Nanobody substitutions against regulator of ribonuclease activity B

The surface covered here spans several β-strands and the neighbouring loops and helices of regulator of ribonuclease activity B from Balneolaceae. A nanobody (VHH) meets it mainly through its three binding loops, CDR1 to CDR3. All structures and binding effects below are inferred by computation, not observed.

Target sequence, possibly a single domain: MKRSENINQEVVNNITRFGGDLDEERPVDFFLYFPSEYAAVQVEVELINLRFYTEVRYDELTEDWGLFANKKMNVTTERLEDIGNWMEQLANKYGGQYDGWGTVI

Starting binder: QVQLVESGGGLVQAGGSLRLSCAASGFIGIGGLRGWYRQAPGKEREFVAAIRYSGGNPYYADSVKGRFTISRDNAKNTVYLQMNSLKPEDTAVYYCAVRFGFSLLGEGGKYYWGQGTQVTVSS

This is the structural model for those sequences.
């Protein structure tokens, strides 16, 4: 249970360590992967309805379909855990998986 | 900033084993494909093995299947390469690599590289 929270917290701490301001909203990418384009598009539609910007691309190395979703938000460990949990559930519904998140300073 | 630190390289006789480690720190994100590439003198860097942060089946180059095993410890942000039945052709500098997925922020597909660790397999 707490392992993912610790990792998220360390990464959130890096934002501050590298000069970012956690009081400001920042663009955050979320990474999902699916065994088919169809599955990725099913989840993409749901994320568009939730006002994420999205892109679906084939990954030549892993031979599967990546779904990349972006939203501007305040980054906290709690929010990242909450979003991660429901993205995992949504991805799993269509045979995919949630792989994590990233941002910029 | 981002640091990938390899260890575990060295000199070994053919048929022997080595275990490489790569500790990662300084990322402003989680996830991605974690893995190993290698480069022998005079050759292009080539893919060896990879595993997603989130899990699933590892990916291997054909030349190492059945001999090498990649694994991860996400709590330590560390990836391992167990190399068994080593051959002289495995001699190379082994690089730890992390690749995040495509990004609307322009960071997608970017590789982060370690400094490399030498593996030398003598006949």
């Amino acid at each position: 249970m707490k392992r993912s929270e610790n990792i998220n917290q360390e990464v959130v701490n890096n934002i501050t360590r590298f000069g970012g301001d956690l009081d400001e909203e920042r663009p955050v990418d979320f990474f999902l992967y699916f065994p088919s384009e169809y599955a990725a598009v099913q989840v993409e539609v749901e994320l568009i309805n939730l006002r994420f910007y999205t892109e679906v691309r084939y990954d030549e190395l892993t031979e599967d379909w990546g779904l990349f979703a972006n939203k501007k938000m305040n980054v906290t460990t709690e929010r990242l855990e909450d979003i991660g949990n429901w993205m995992e559930q949504l991805a799993n519904k269509y045979g995919g998986q949630y792989d994590g998140w990233g941002t910029v300073i | 900033q981002v640091q990938l630190v390899e260890s575990g390289g060295g000199l070994v006789q053919a048929g022997g084993s080595l275990r490489l480690s790569c500790a990662a720190s300084g990322f402003i994100g989680i996830g991605g494909l974690r893995g190993w590439y290698r480069q022998a003198p005079g050759k292009e860097r080539e893919f060896v093995a990879a595993i997603r942060y989130s899990g699933g089946n590892p990916y291997y180059a054909d030349s190492v299947k059945g001999r090498f095993t990649i694994s991860r410890d996400n709590a330590k942000n560390t990836v391992y390469l167990q190399m068994n039945s080593l051959k002289p052709e495995d001699t190379a500098v082994y690089y730890c690599a992390v690749r995040f997925g495509f990004s609307l922020l322009g960071e997608g597909g970017k590789y982060y590289w370690g400094q490399g660790t030498q593996v030398t397999v003598s006949s």

Numbering is sequential along each chain, and residues are the binder's unless marked as the target's. Each candidate is made from the running best, initially the starting binder, and compared with it.

Q: Y53 in CDR2 grazes target I7 and D99, while L104 and L105 in CDR3 graze target D29 and V104, respectively. Is the Y53M, L104I, L105K variant predicted to outperform the running best?

A: No, they perform alike, and the running best stays. The binder repositions, and no new side chain keeps a lasting contact. The old ones probably contribute little.

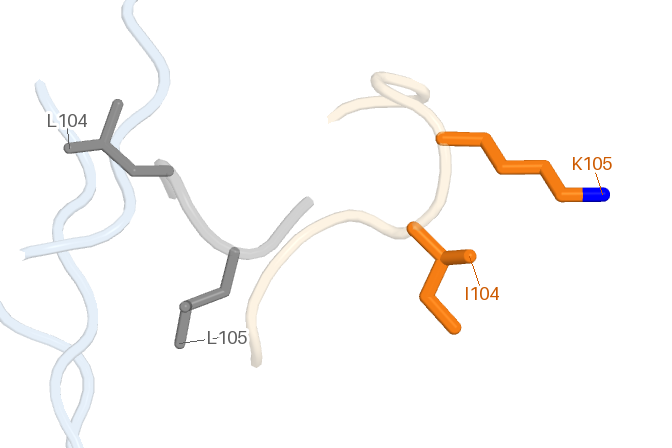
L104I and L105K, with the old binder overlaid on the new pose, old side chains gray and new ones orange; target residues, blue elsewhere, are too distant to draw. These views use one predicted model apiece and draw its polar contacts as dashes; only those that persist from model to model count as bonds in the text.

Q: F102 in CDR3 rests against target R57 and F68. Is predicted binding better after F102W, or not?

A: Not better; about unchanged, so it is set aside. Tryptophan meets the same residues, suggesting that either aromatic ring suits this patch.

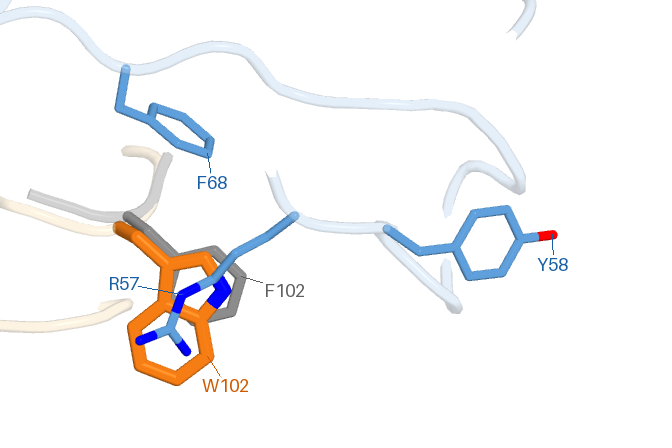
F102W with target R57, Y58 and F68.

Q: I30 in CDR1 touches target I7 and W101 and pairs backbones with the latter; L105 grazes target V104. Would I30S with L105I strengthen the modelled grip?

A: No, it weakens the grip, and both are dropped. Serine keeps the pairing and adds hydrogen bonds to target W101, I105 makes no lasting contact, and the binder moves. Contacts elsewhere are both gained and lost, and neither substitution can be blamed alone.

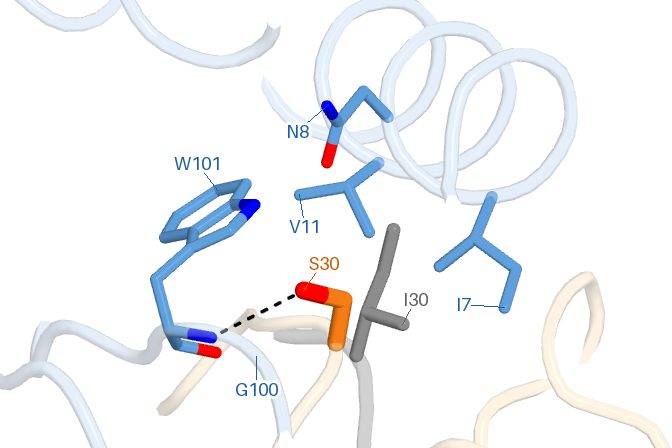
I30S with target I7, N8, V11, G100 and W101.

Q: F27 in CDR1 makes a backbone hydrogen bond to target N14, and G55 in CDR2 skims target Q97. Which direction does predicted binding move with F27Y and G55A?

A: Upward, and this becomes the running best. In an altered pose, Y27 lies along target G102, T103 and V104, while A55 contacts target Q97 and hydrogen-bonds through its backbone to target D99. G26 and G31 gain backbone pairing with target I105 and W101. A closer fit along this strand may help, though neither substitution is isolated.

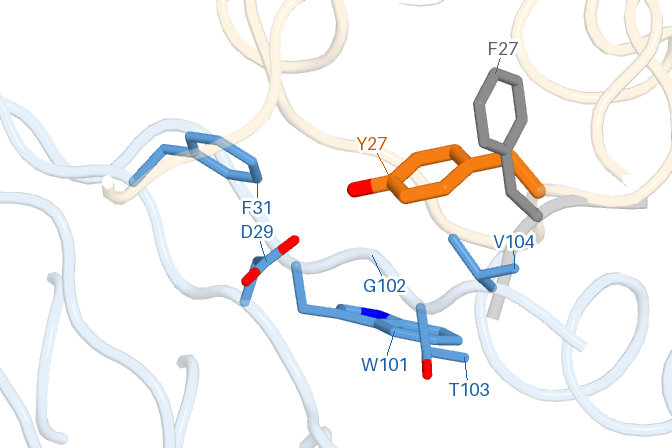
F27Y, with the old binder overlaid on the new pose, beside target D29, F31 and W101 to V104.

Q: Y27 covers target G102 to V104, and G31 pairs backbones with target W101. Is the Y27I, G31P variant predicted to bind worse than the running best?

A: Yes, it is worse, and is discarded. I27 only brushes target T103, and P31 loses the pairing. Proline lacks a backbone NH and restricts the chain's shape, a plausible cause, although the ring at 27 disappears too.

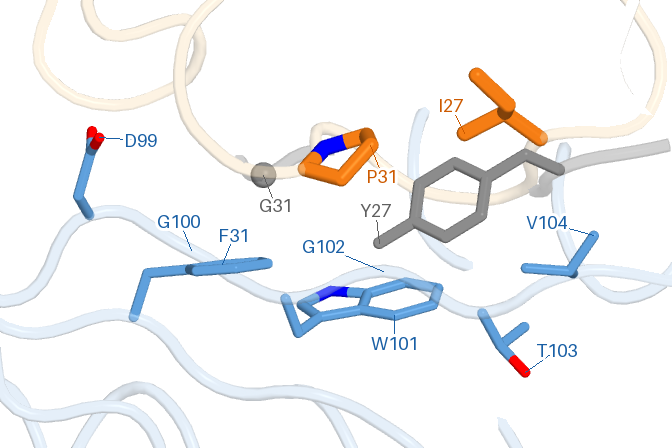
Y27I and G31P with target F31 and D99 to V104.

Q: G26 pairs backbones with target I105, N57 in CDR2 hydrogen-bonds to target Q97, and L104 has no lasting partner. On predicted binding, should G26T, N57L and L104D together be avoided?

A: Not necessarily; the set is neutral, and the running best stays. T26 preserves the pairing, while L57 and D104 sit free of the target. The hydrogen bond from N57 seems dispensable, or is offset by new contacts elsewhere.

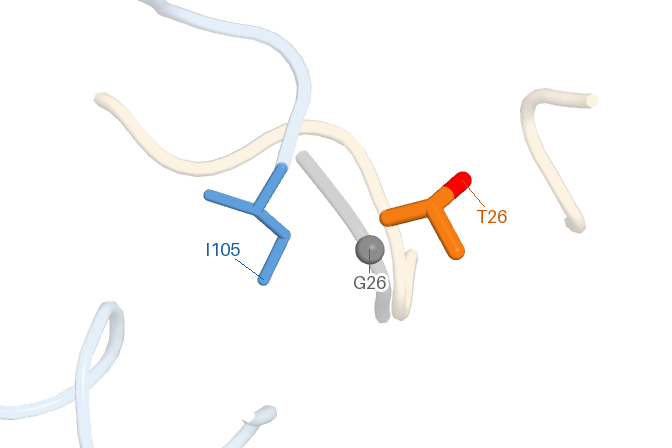
G26T with target I105.

Q: In CDR3, R99 forms a salt bridge with target D59, G101 skims target D29, F31, E55 and F68, and L104 is unengaged. Is the R99I, G101R, L104R variant predicted to outperform the running best?

A: No, they perform alike, so nothing is kept. I99 only brushes target L61, but R101 takes over the bridge to target D59, and R104 leans on target F68. One arginine may simply stand in for another.

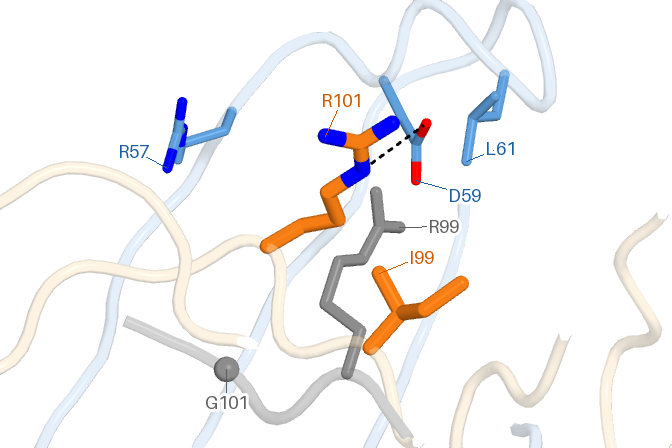
G101R and R99I, with the old binder overlaid on the new pose, beside target R57, D59 and L61.

Q: Y27 lies along target G102 to V104. Is predicted binding better after Y27E, or not?

A: Not better; about unchanged, and tyrosine stays. The binder moves, E27 makes a backbone hydrogen bond to target N14, and G26 and G31 lose their pairing. I28 regains contact with target N14 and V104, so CDR1 apparently has a comparable alternative fit that needs no ring at 27.

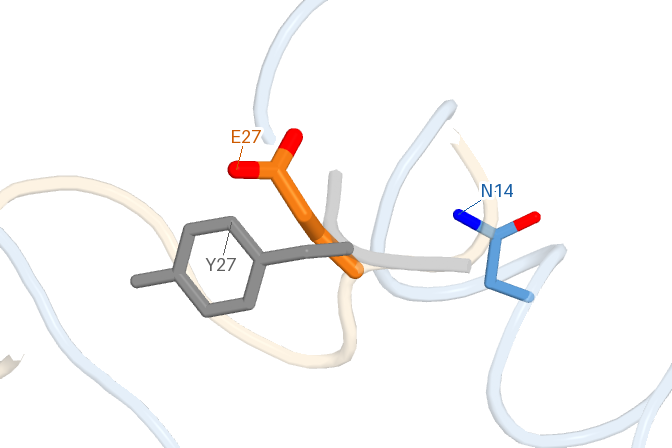
Y27E, with the old binder overlaid on the new pose, beside target N14.

Q: R99 bridges to target D59, and S103 in CDR3 grazes target E55. Would R99E with S103F strengthen the modelled grip?

A: No, binding stays roughly where it was, as does the running best. E99 sits near the like-charged target D59 but forms a salt bridge with target R57 and a hydrogen bond with target Y33. F103 reaches target Y53 and N70. With both charges on offer, this patch may accommodate either sign.

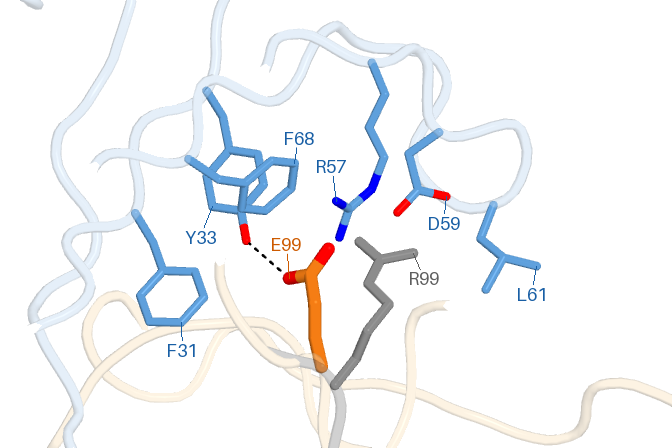
R99E with target F31, Y33, R57, D59, L61 and F68.

Q: G29 in CDR1 skims target V11, W101 and G102; F102 now rests on target Y53, T54, E55 and N70; S103 grazes target E55. Which direction does predicted binding move with G29P, F102T and S103G?

A: Sharply downward, and all are dropped. Each new residue makes only glancing contact. Losing the ring at 102 and stiffening CDR1 with proline are both plausible costs, which this candidate cannot separate.

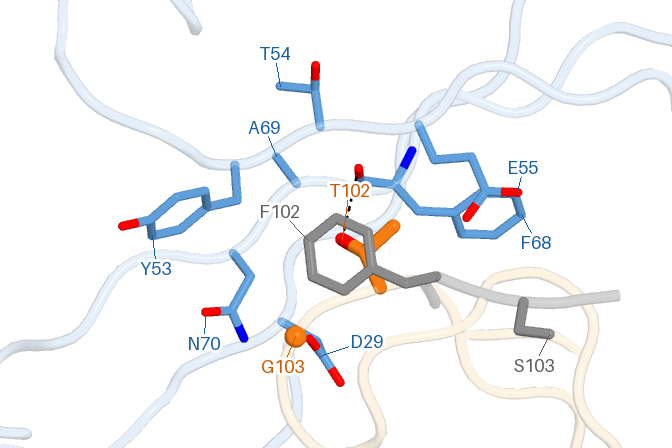
F102T and S103G with target D29, Y53, T54, E55, F68 and N70.

Q: G31 pairs backbones with target W101, and L104 has no lasting partner. Is the G31V, L104P variant predicted to bind worse than the running best?

A: Yes, far worse, and it is discarded. V31 presses against target F31, G100 and W101 but loses the pairing, while P104 brushes target Y53. CDR2 also loses contacts with target Q97 and D99. Valine may be crowding the loop off the strand, though proline could contribute.

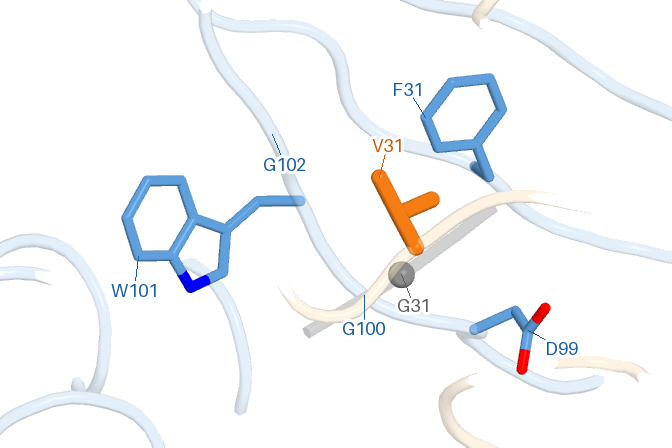
G31V with target F31 and D99 to G102.

Q: With G31 again starting out paired to target W101, should G31V alone be avoided on predicted binding?

A: Yes, binding drops steeply, so glycine stays. Valine merely grazes target D99 and W101, the pairing disappears, and A55 and N57 release target Q97. This substitution suffices for a large loss, probably because the position has no room for a side chain.

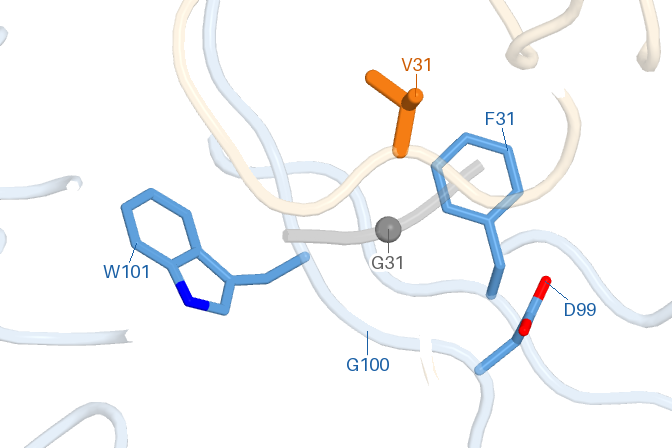
G31V with target F31, D99, G100 and W101.

Q: F102 rests on target Y53, T54, E55 and N70. Is the F102H variant predicted to outperform the running best?

A: No, they perform alike, and phenylalanine stays. Histidine retains only target N70, which L104 now also touches. A smaller, more polar ring appears adequate against these largely polar neighbours.

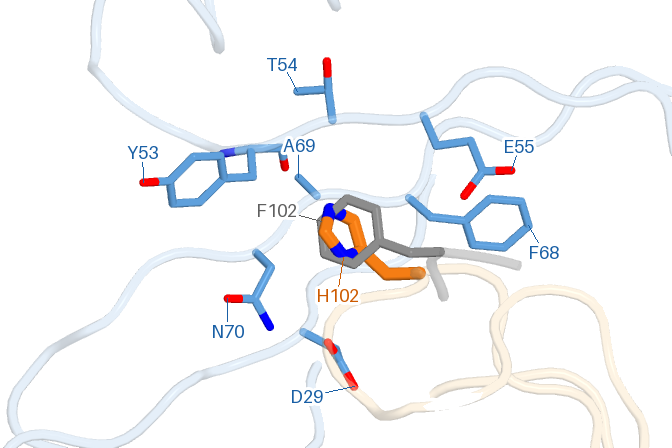
F102H with target D29, Y53, T54, E55, F68 and N70.

Q: S54 in CDR2 touches target D99 and hydrogen-bonds to it through the backbone, F102 rests on target Y53 to E55 and N70, and L104 is unengaged. Is predicted binding better after S54R, F102W and L104A, or not?

A: Better, yes, and all are carried forward. R54 keeps the backbone bond, stretches along target Y98 to G100, hydrogen-bonds to the backbone of target Y98 and forms a salt bridge with target E88. W102 settles on target R57 and F68; A104 stays clear. Since F102W alone was neutral earlier, arginine's reach across an acidic patch is the likeliest explanation, but it is not isolated.

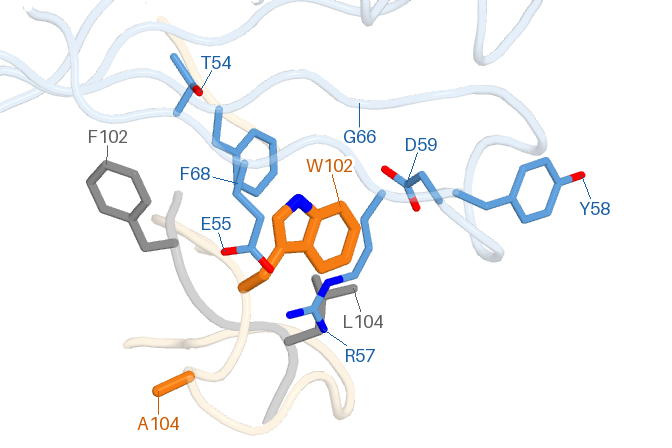
F102W and L104A with target T54, E55, R57, D59 and F68.

Q: Y27 covers target G102 to V104 and now hydrogen-bonds to target D29; G29 skims target V11, W101 and G102; W102 rests on target R57 and F68. Would Y27F, G29S and W102Y strengthen the modelled grip?

A: No, they greatly weaken the grip, and are dropped. F27, lacking the hydroxyl, loses its hydrogen bond and only brushes the target. S29 bonds to the backbone of target W101, and Y102 moves to target Y53 and N70. Positions 27 and 102 have tolerated other changes, which casts suspicion on losing glycine 29, without proving it responsible.

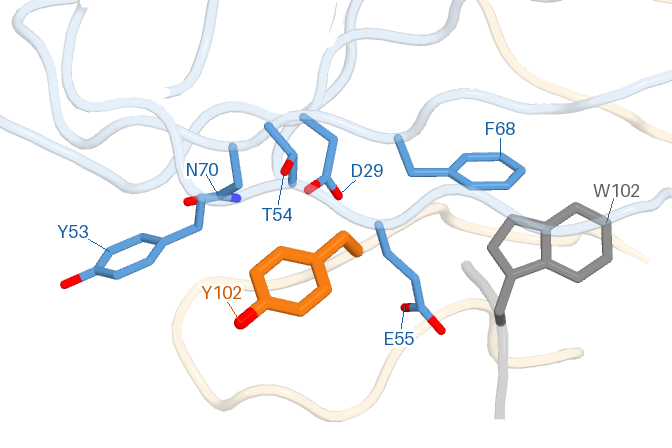
W102Y, with the old binder overlaid on the new pose, beside target D29, Y53, T54, E55, F68 and N70.

Q: I30 touches target I7, V11 and W101 and pairs backbones with the last. Which direction does predicted binding move with I30S alone?

A: Upward, giving a new running best. Serine gives up target I7 and V11 but keeps the pairing and adds hydrogen bonds to target W101. A small hydroxyl side chain seems to secure the strand better than hydrophobic bulk does here. The earlier loss with I30S may reflect its companion L105I or the different background.

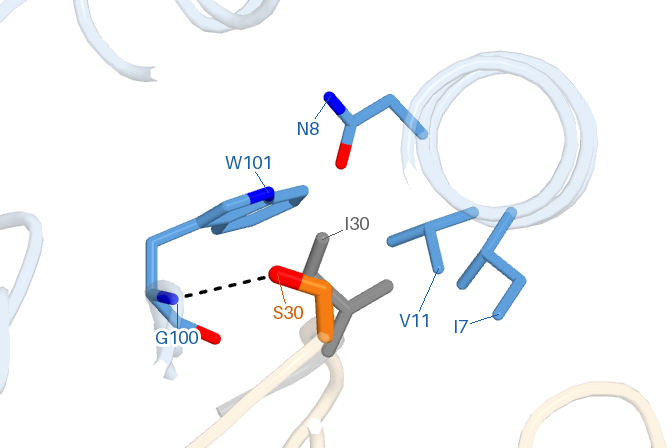
I30S with target I7, N8, V11, G100 and W101.

Q: G108 in CDR3 has no lasting target contact. Is the G108N variant predicted to bind worse than the running best?

A: No, it is equivalent, and glycine stays. Asparagine also finds no partner, so the position probably lies outside the interface.

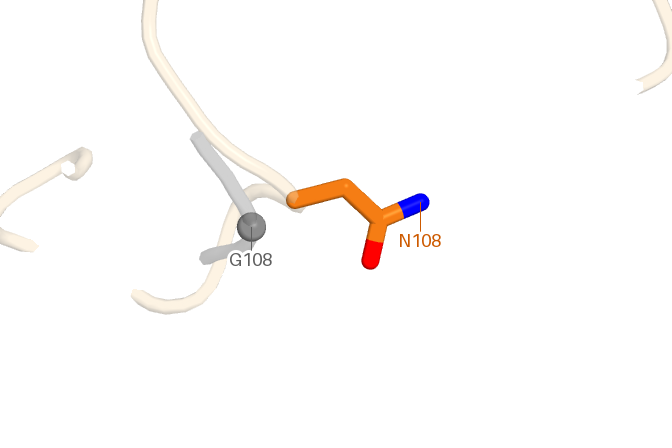
G108N, with no target residue near enough to draw.

Q: G31 pairs backbones with target W101. On predicted binding, should G31D be avoided?

A: Yes, binding drops steeply, and the running best stands. Aspartate only brushes target F31 and loses the pairing; S30 loses a hydrogen bond to target W101, and G32 unpairs from target D99. With both a charged and a hydrophobic replacement failing, the likely need is for glycine's small size or backbone freedom.

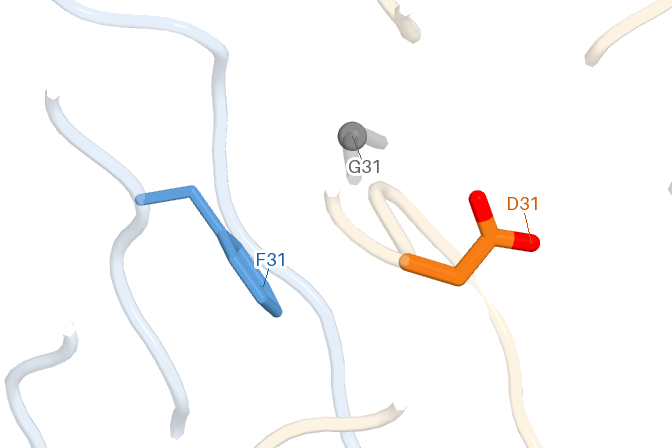
G31D, with the old binder overlaid on the new pose, beside target F31.

The best design overall carries F27Y, I30S, S54R, G55A, F102W and L104A. It is predicted to bind far better than the start, with a confidently modelled interface.

Final binder: QVQLVESGGGLVQAGGSLRLSCAASGYIGSGGLRGWYRQAPGKEREFVAAIRYRAGNPYYADSVKGRFTISRDNAKNTVYLQMNSLKPEDTAVYYCAVRFGWSALGEGGKYYWGQGTQVTVSS

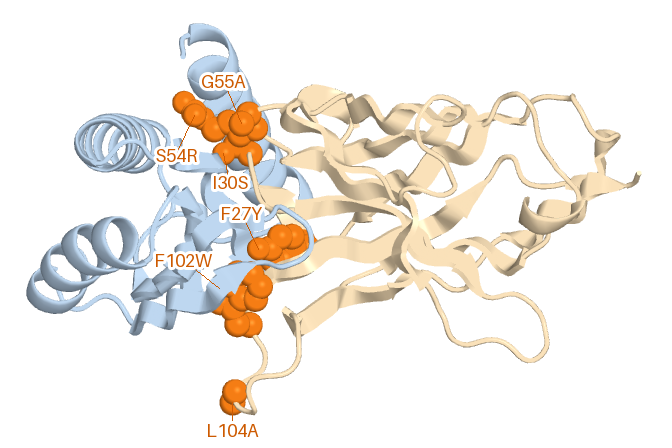
The final complex, target pale blue and binder pale orange, with side chains that differ from the start as orange spheres.

Against this target, the predictions favor a CDR1 that pairs its backbone with the stretch from target D99 to I105, through G26, I28, S30, G31 and G32. They favor glycine at 31, a small hydrogen-bonding serine at 30 in the final setting, and hydrophobic I28 against target V11 and I15. Tyrosine fits at 27 but is not essential.

In CDR2, they favor a long, positive side chain at 54 reaching target E88 and a small alanine at 55 beside target Q97, though both arrive with other substitutions. R52, never varied, bridges to target D64. In CDR3, an aromatic ring at 102 suits target R57 and F68, position 99 appears to accept either charge, and 104 and 108 offer little.

The clearest thing to avoid is replacing G31. Replacing G29 or removing the ring at 102 also calls for caution, although those predicted losses come only from combined substitutions.